# A minibinder against a phage tail assembly protein: a ranked series of variants

## The starting design and its site

The starting design is a 66-residue helical minibinder that lies against a largely helical surface of a phage tail assembly protein from Alphaproteobacteria. The target sequence may represent a single domain of that protein. All structures and outcomes here are computed predictions, and none has been tested by experiment.

Target sequence: MFAVDKNPTFTHVVKVKVPVNGGYEDQTIKTTFNVIPVEEAVKFDLTEGQDTTAFLKRAVAHMDDLVDVEKNPLPYNDDLRDQLIALPYVRSALARSYFASVSGAFAGN

Starting design: GLSEEERAVLRFARKTGSPKLERLARYYVEVAQYEEEAGGPVPFDENDRLAALFALAVFRQWERQQ

Computed backbone of the complex, before any changes:
């Protein structure tokens, strides 16, 4: 008999191009995502910004290795996740990483 | 003409009965066709691009579960 995880998750290091003086800096967010079932996913409309926000709040289970500008560790909490999701460059990177993972584009399964 | 995957995405979206997903699937196909005719990527608003990628991702997730 096999125990099925009712809330499957996966972890991916999300690459983010952060705007800085004079260009961009590559940073990472080690993100644990919830796998959203297809029957739930079909109810989102990502042409609407509110739906994209709701989708990402549902998809992000945890974030690791967050630091402030002085490189001090920041513990994860939902308010910090929501602040990060509101940043266009983080928002886009999170969404693209989730899509590639569930479609099998990264690891081929 | 539409590729096999583009036709499959449209069929999948119709099966779901979700008007939201049907609209996204058509948008995905339009973006894919436009970029094919242009011979490469075309600048789209990032939100629109994410919406098109989402339709494809949900289809591929579903397909892998069959």
């Amino acid at each position: 008999m096999f125990a099925v995880d009712k809330n499957p998750t996966f972890t991916h290091v999300v690459k983010v191009k952060v705007p800085v003086n004079g260009g961009y800096e590559d940073q990472t967010i080690k993100t644990t995502f919830n796998v959203i079932p297809v029957e739930e996913a079909v109810k989102f409309d990502l042409t609407e910004g509110q739906d994209t926000t709701a989708f990402l709040k549902r998809a992000v289970a945890h974030m690791d290795d967050l630091v402030d500008v002085e490189k001090n560790p920041l513990p994860y909490n939902d308010d910090l996740r929501d602040q990060l999701i509101a940043l266009p460059y983080v928002r886009s990177a999170l969404a693209r990483s989730y899509f590639a993972s569930v479609s099998g584009a990264f690891a081929g399964n | 003409g539409l590729s096999e995957e583009e036709r499959a995405v449209l069929r999948f979206a119709r099966k779901t009965g979700s008007p939201k997903l049907e609209r996204l699937a058509r948008y995905y196909v339009e973006v894919a066709q436009y970029e094919e005719e242009a011979g490469g990527p075309v600048p789209f608003d990032e939100n629109d691009r994410l919406a098109a990628l989402f339709a494809l991702a949900v289809f591929r997730q579903w397909e892998r579960q069959q």

Binder helix 3 supplies most of the interface. At its center, Phe54 sits among target Ala41, Phe44, Leu46, Phe55 and Phe99, while binder Leu50, Leu53 and Ala57 also rest on target Phe99. At one end of the helix, Glu46 pairs with target Arg96; at the other, Gln61 and Arg64 hydrogen-bond to the target backbone. Binder helix 2 runs beside the target loop from Phe44 to Thr47, and helix 1 places Phe12 against target Val38.

Each step applies edits chosen by a script to the working design, the best variant so far, and is compared with that design.

## The two ends of helix 3

In step 1, R60H is predicted to bind much more weakly. Histidine lies against target Ser103 as arginine does, but binder Val58 loses contact with target Ala41, and binder Gln61 with target Val102. These losses suggest that this end of the helix sits less snugly.

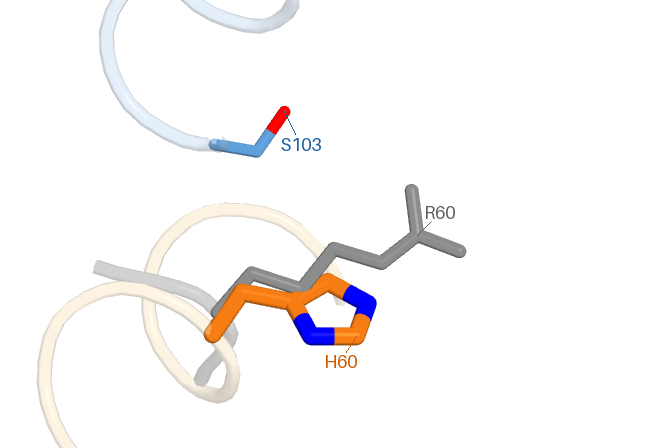
R60H beside target Ser103, with the old side chain in gray, the new one in orange and target residues in blue. The close-ups each come from a single predicted structure, whose polar contacts are dashed; the text follows the consensus of the predictions, so the two can differ.

Step 2, E46D/Q65L, comes out far behind in the prediction. Binder Glu46 has a hydrogen bond to target Ser92 and a salt bridge to target Arg96, whereas binder Gln65 only grazes target Val38. The shorter aspartate may not reach the same partners, but the variant cannot be placed reliably on the target, so neither edit can be singled out.

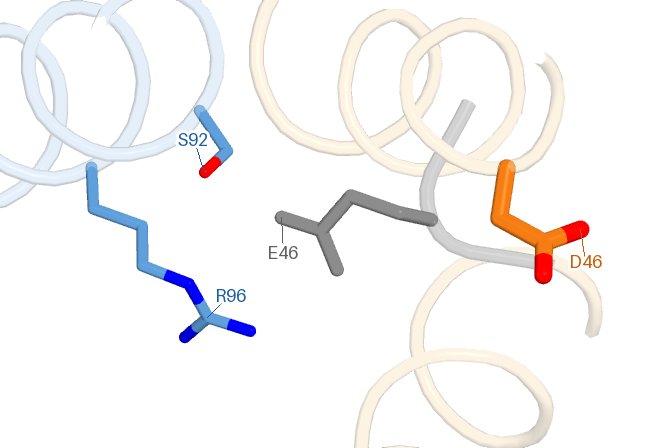
E46D with target Ser92 and Arg96.

With E46R/L50F in step 3, predicted affinity decreases sharply. Again no dependable binding arrangement emerges. Judging from the old contacts, arginine would bring a positive charge toward target Arg96, and phenylalanine could crowd the space that binder Leu50 fills against target Ala95 and Phe99.

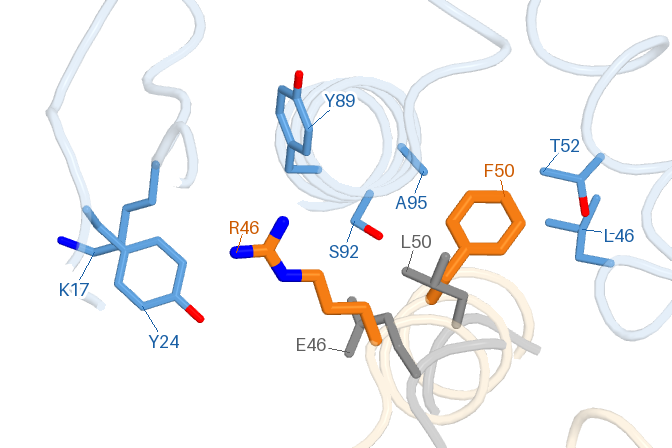
E46R/L50F with surrounding target residues, including Leu46, Tyr89, Ser92 and Ala95.

Step 4, E46D/R64L, underperforms in silico. Binder Asp46 only brushes target Ser92 and forms no salt bridge. Binder Leu64 has little contact with the target and cannot reproduce the hydrogen bonds from arginine to the backbone of target Val102 and Asn109. Both ends of the helix thus lose polar contacts, and the starting design remains the working design.

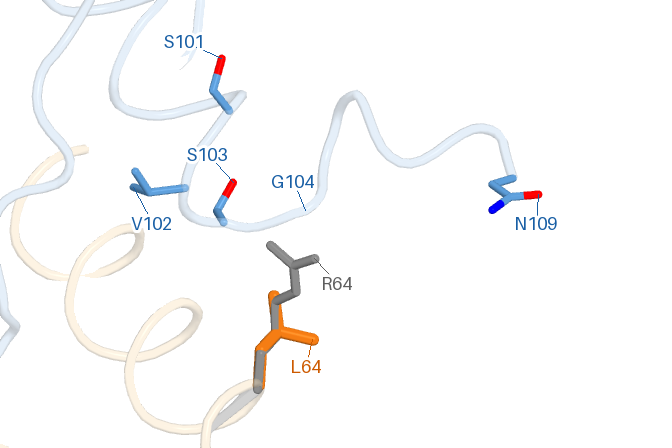
R64L with target Val102, Ser103, Gly104 and Asn109.

## The target loop, the central pocket and their edges

Step 5 introduces L24N, which is predicted to bind more tightly. Leu24, on binder helix 2, only skims the target loop. Asn24 rests against target Asp45 and hydrogen-bonds to it and to the backbone of target Leu46. The loop's exposed polar groups probably suit an amide better than a hydrocarbon side chain. Binder Lys20 also gains contact with target Lys43, although binder Gln61 and Arg64 give up contacts with target Val102. L24N enters the working design.

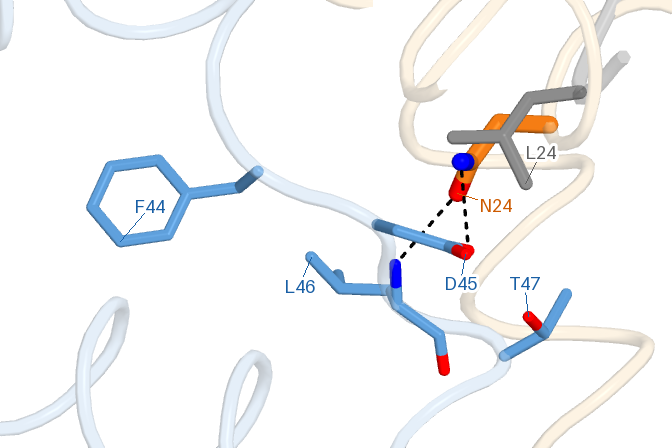
L24N beside target Phe44, Asp45, Leu46 and Thr47.

In step 6, E46W/R64V comes out behind in the prediction. Binder Trp46 still touches target Ser92, but without the hydrogen bond or the salt bridge to target Arg96, and binder Leu50 parts from target Phe99. Binder Val64 meets target Phe106, replacing an arginine that is by now only loosely engaged, but this apparently does not compensate.

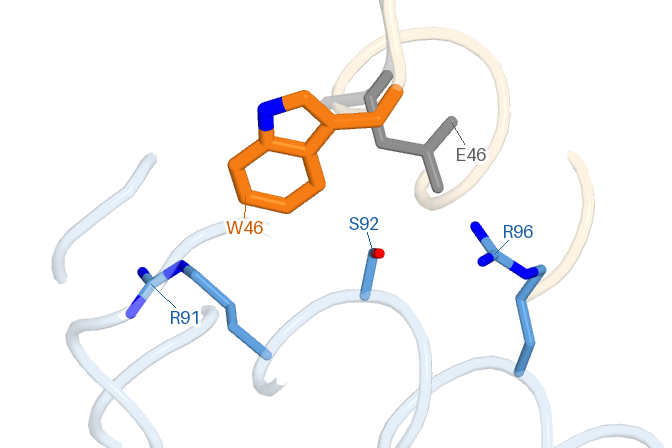
E46W with target Arg91, Ser92 and Arg96.

Predicted affinity decreases greatly with N24L/F54H in step 7. Restoring binder Leu24 removes the hydrogen bonds that asparagine makes to the loop. Binder His54 keeps most of the pocket contacts and hydrogen-bonds to the backbone of target Ala41, yet loses target Phe44, while binder Ser18 releases target Val42. Step 5 implies a cost for the reversion, and burying a more polar ring may add to it.

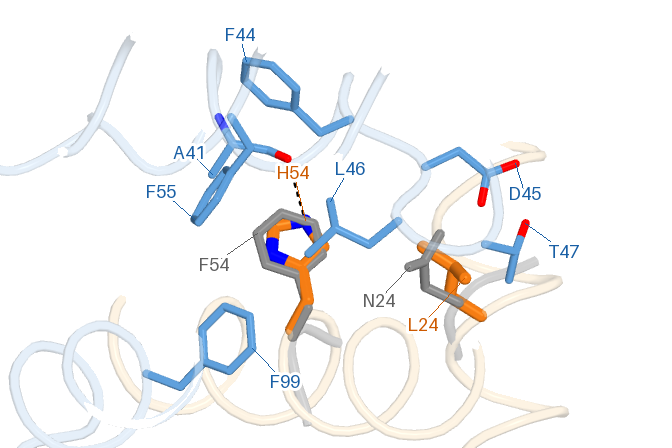
N24L/F54H with target Ala41, Phe44, Asp45, Leu46, Phe55 and Phe99.

Step 8, A51H/F54P, underperforms by a wide margin in silico. Binder Pro54 retains only target Leu46 and Phe99 from the pocket, and binder His51 touches target Thr47 but no longer Leu46. Binder Asn24 also loses its bond to the loop backbone. Proline probably leaves the pocket underfilled and disturbs the helix, though its effect is not isolated.

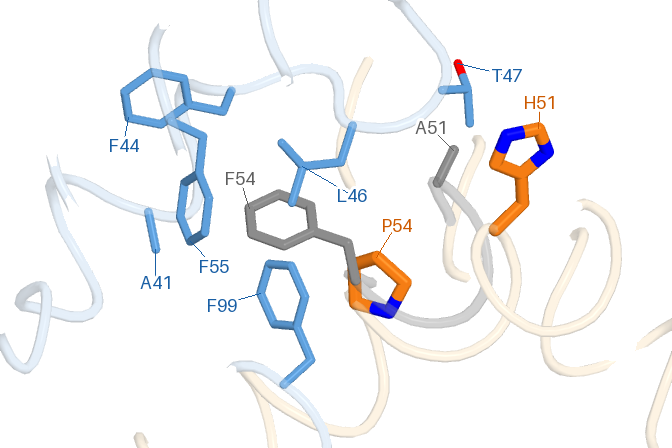
A51H/F54P with target Ala41, Phe44, Leu46, Thr47, Phe55 and Phe99.

The K20H/Q61K variant of step 9 is predicted to bind more weakly. Binder His20 stays against target Lys43 and Asp45 but lacks lysine's salt bridge to target Asp51 and its contact with Phe44. Binder Lys61 loses glutamine's hydrogen bond to the backbone of target Ile36 and sits only loosely near Val38. Either set of losses could explain the result.

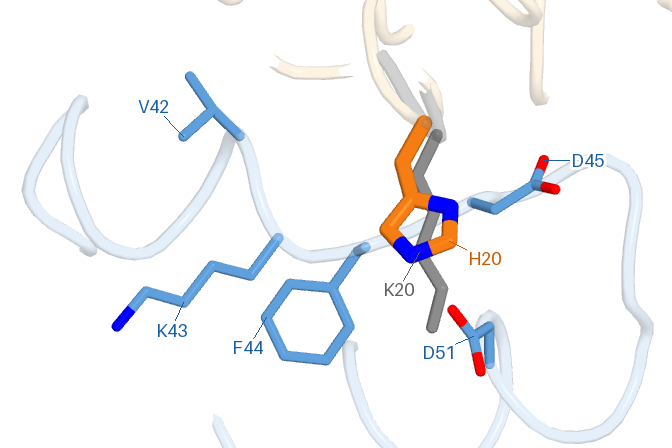
K20H with target Lys43, Phe44, Asp45 and Asp51.

Step 10, E46L/R64Q, comes out about level in the prediction and is not carried forward. Binder Leu46 touches target Ser92 without glutamate's polar bonds, and binder Leu50 loses target Phe99, while binder Gln64 gains a hydrogen bond to the backbone of target Ser103. The edits may offset each other, or the salt bridge to target Arg96 may be dispensable.

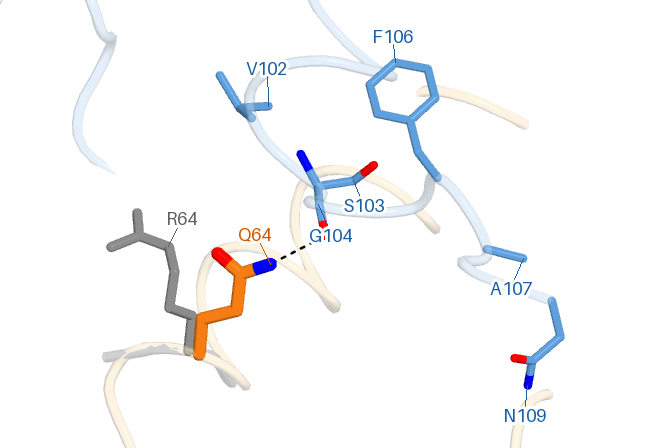
R64Q with target Val102, Ser103, Gly104, Ala107 and Asn109.

## Packing around target Val38, Thr47 and Phe99

In step 11, F12K is predicted to bind far more weakly. Binder Phe12 covers target Val38, whereas lysine finds no lasting partner. This single edit suggests that the nonpolar contact matters, and the ring may also help hold the binder's helices together.

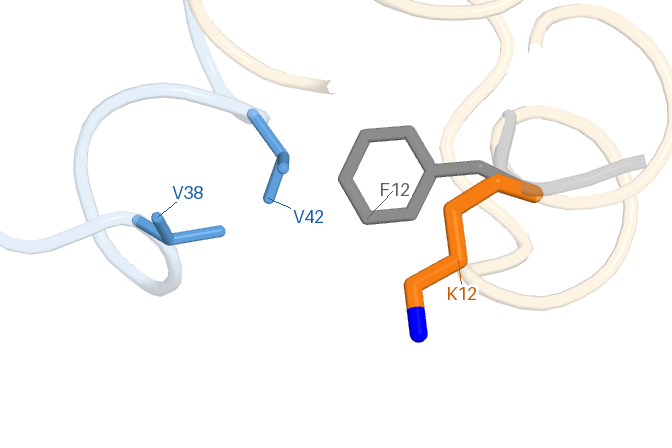
F12K with target Val38 and Val42.

A51T/A57G, in step 12, comes out far behind in the prediction. Binder Ala51 fits against target Leu46 and Thr47, and binder Ala57 against target Phe99. Branched threonine may fit poorly, and glycine removes a methyl group while making a helix more flexible. Both explanations are tentative because the variant's placement on the target is uncertain.

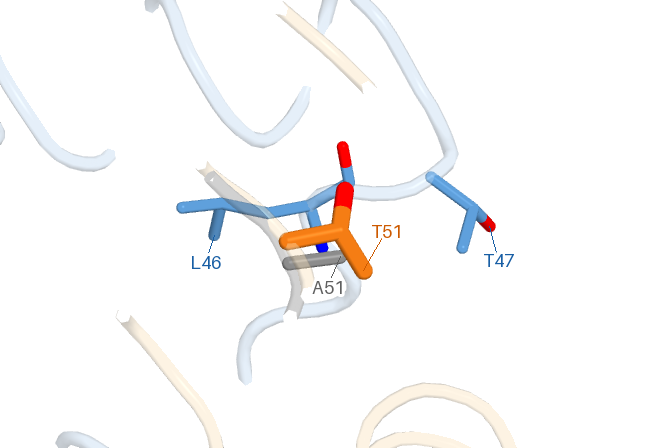
A51T beside target Leu46 and Thr47.

Step 13 combines R49D/A57L, and predicted affinity decreases steeply. Binder Asp49 removes a positive charge near target Arg96 but makes no stable contact of its own. Binder Leu57 reaches target Tyr98, Val102 and Ser103 as well as Phe99, yet binder Leu53 and Arg60 lose target Arg96 and Ser103, respectively. The larger side chain may prop the helix away from the surface, although R49D could also contribute.

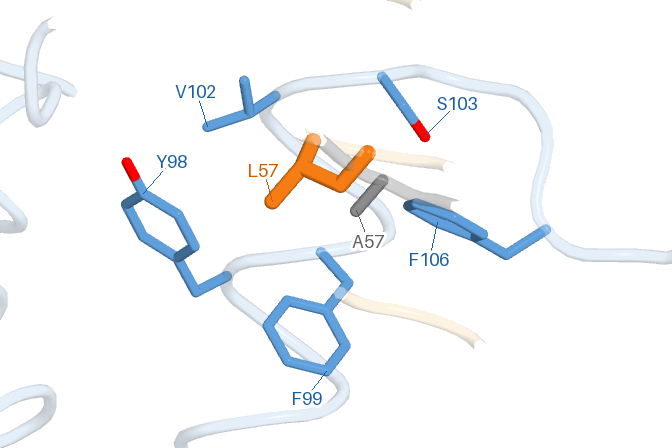
A57L with target Tyr98, Phe99, Val102, Ser103 and Phe106.

In step 14, Y27A/Y34L outperforms the working design in silico. Binder Ala27 retains little of tyrosine's contact with target Thr47, and binder position 34 has no persistent target contact before or after. Elsewhere, binder Arg23 settles against target Asp45 and binder Arg64 regains its bond to the backbone of target Val102, while binder Glu46 loses packing against target Ser92. Contacts at the edited positions do not explain the gain. Both edits are carried forward.

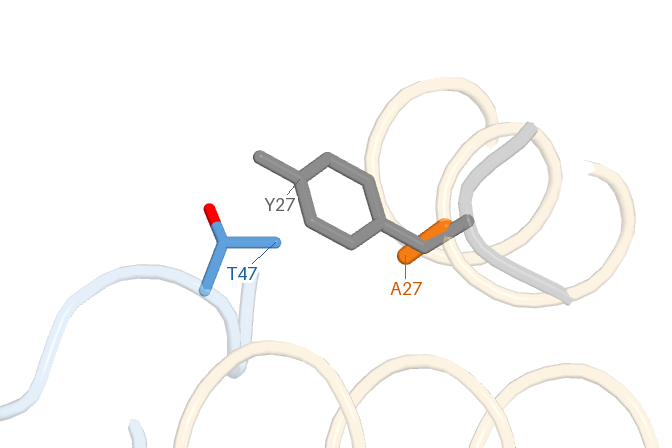
Y27A beside target Thr47.

## The rim near target Val42, Asp45 and Ser103

Step 15, N24L/N47L, is predicted to bind much more weakly. In the working design, binder Asn24 now hydrogen-bonds to the backbone of target Phe44 and Leu46, and binder Asn47 lies against target Thr47. The variant yields no trustworthy complex. A leucine side chain cannot form those bonds, so the result agrees with steps 5 and 7, but the share due to N47L is unknown.

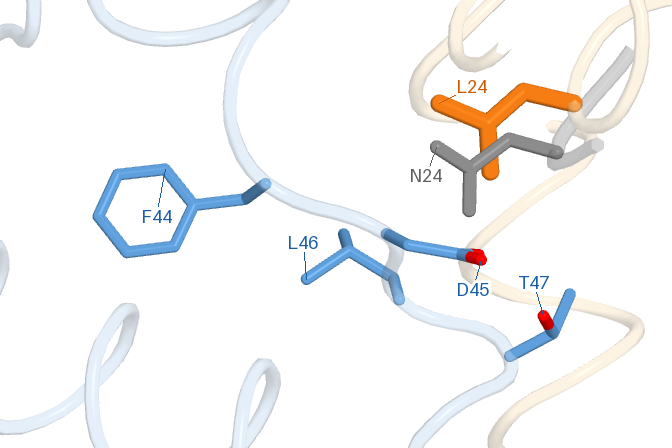
N24L with target Phe44, Asp45, Leu46 and Thr47.

With L21M/R64Q in step 16, predicted affinity increases. Binder Met21 rests on target Val42 as leucine does, and the hydrogen bond from binder position 64 moves from the backbone of target Val102 to that of Ser103. Binder Val58 gains contact with target Val38, while binder Ser18 and Asn24 lose some packing. Flexible methionine and the shorter glutamine may let the helices settle better, but neither is tested alone. Both edits join the working design.

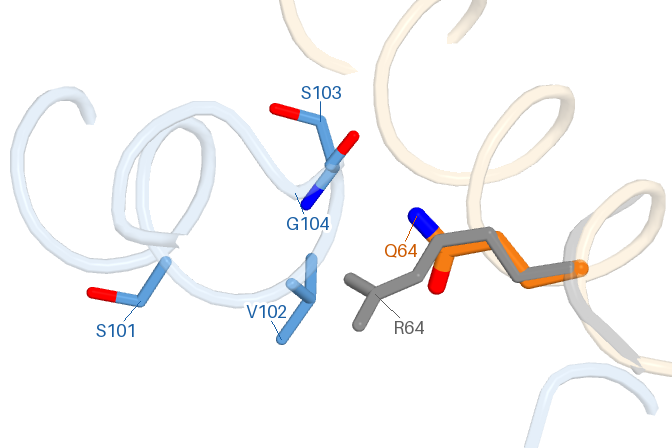
R64Q with target Ser101, Val102, Ser103 and Gly104.

Step 17, S18E, leaves predicted affinity essentially unchanged. In the binder loop, Ser18 hydrogen-bonds to the backbone of target Val42; glutamate instead leans on that residue and forms a salt bridge with target Lys43. The exchange appears to be roughly even, and serine is retained.

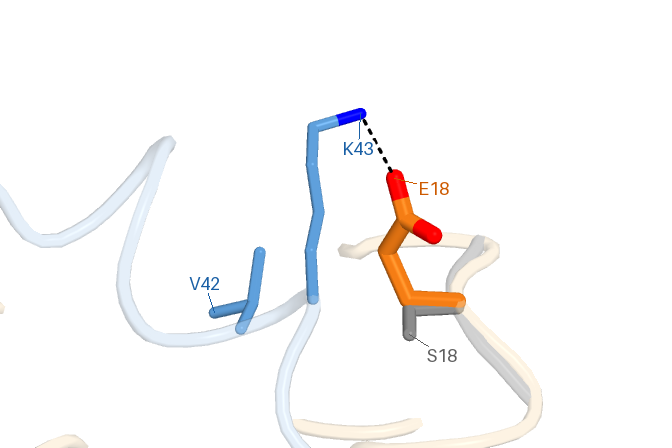
S18E with target Val42 and Lys43.

## The interface as a whole

The best design in the series carries L21M/L24N/Y27A/Y34L/R64Q. It is predicted to bind much more tightly than the starting design, and its interface is modelled with confidence.

Final design: GLSEEERAVLRFARKTGSPKMERNARAYVEVAQLEEEAGGPVPFDENDRLAALFALAVFRQWEQQQ

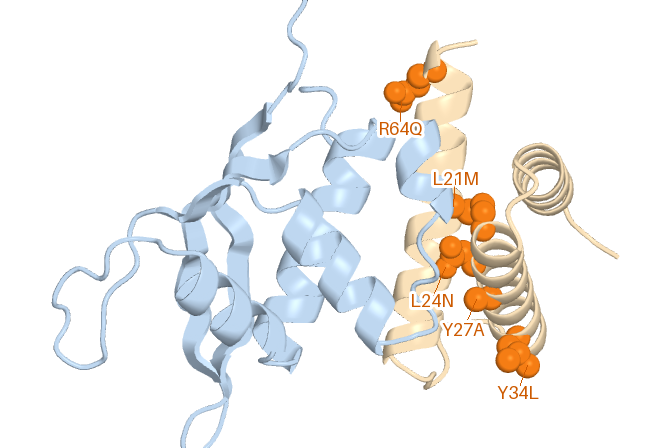
The whole final complex, with the target in pale blue, the binder in pale orange and side chains that differ from the start as orange spheres.

The predictions favor a binder with a closely fitted nonpolar center. Binder Phe54 fills the pocket lined by target Phe44, Leu46, Phe55 and Phe99, flanked by binder Leu50 and Leu53 and the small Ala51 and Ala57, while binder Phe12 covers target Val38. Lysine at binder position 12 is strongly disfavored. So are variants with histidine or proline at 54, or with either alanine replaced, although that evidence comes from paired edits.

Around this center, the predictions favor polar side chains that reach the target backbone. Asparagine at binder position 24 has the clearest support, with glutamine at 61 and 64 supported only in combinations. The favored binder also keeps Lys20 and Arg23 opposite target Asp51 and Asp45, and arginine rather than histidine at position 60. Binder Glu46 suits target Ser92 and Arg96 but may not be essential, and binder position 18 accepts serine or glutamate. Binder Met21, Ala27 and Leu34 belong to favorable pairs, with their individual value unresolved. The changes to avoid, on these predictions, are those that put polar groups into the nonpolar contacts, alter the size of the closely packed alanines, or replace a backbone-binding side chain with leucine.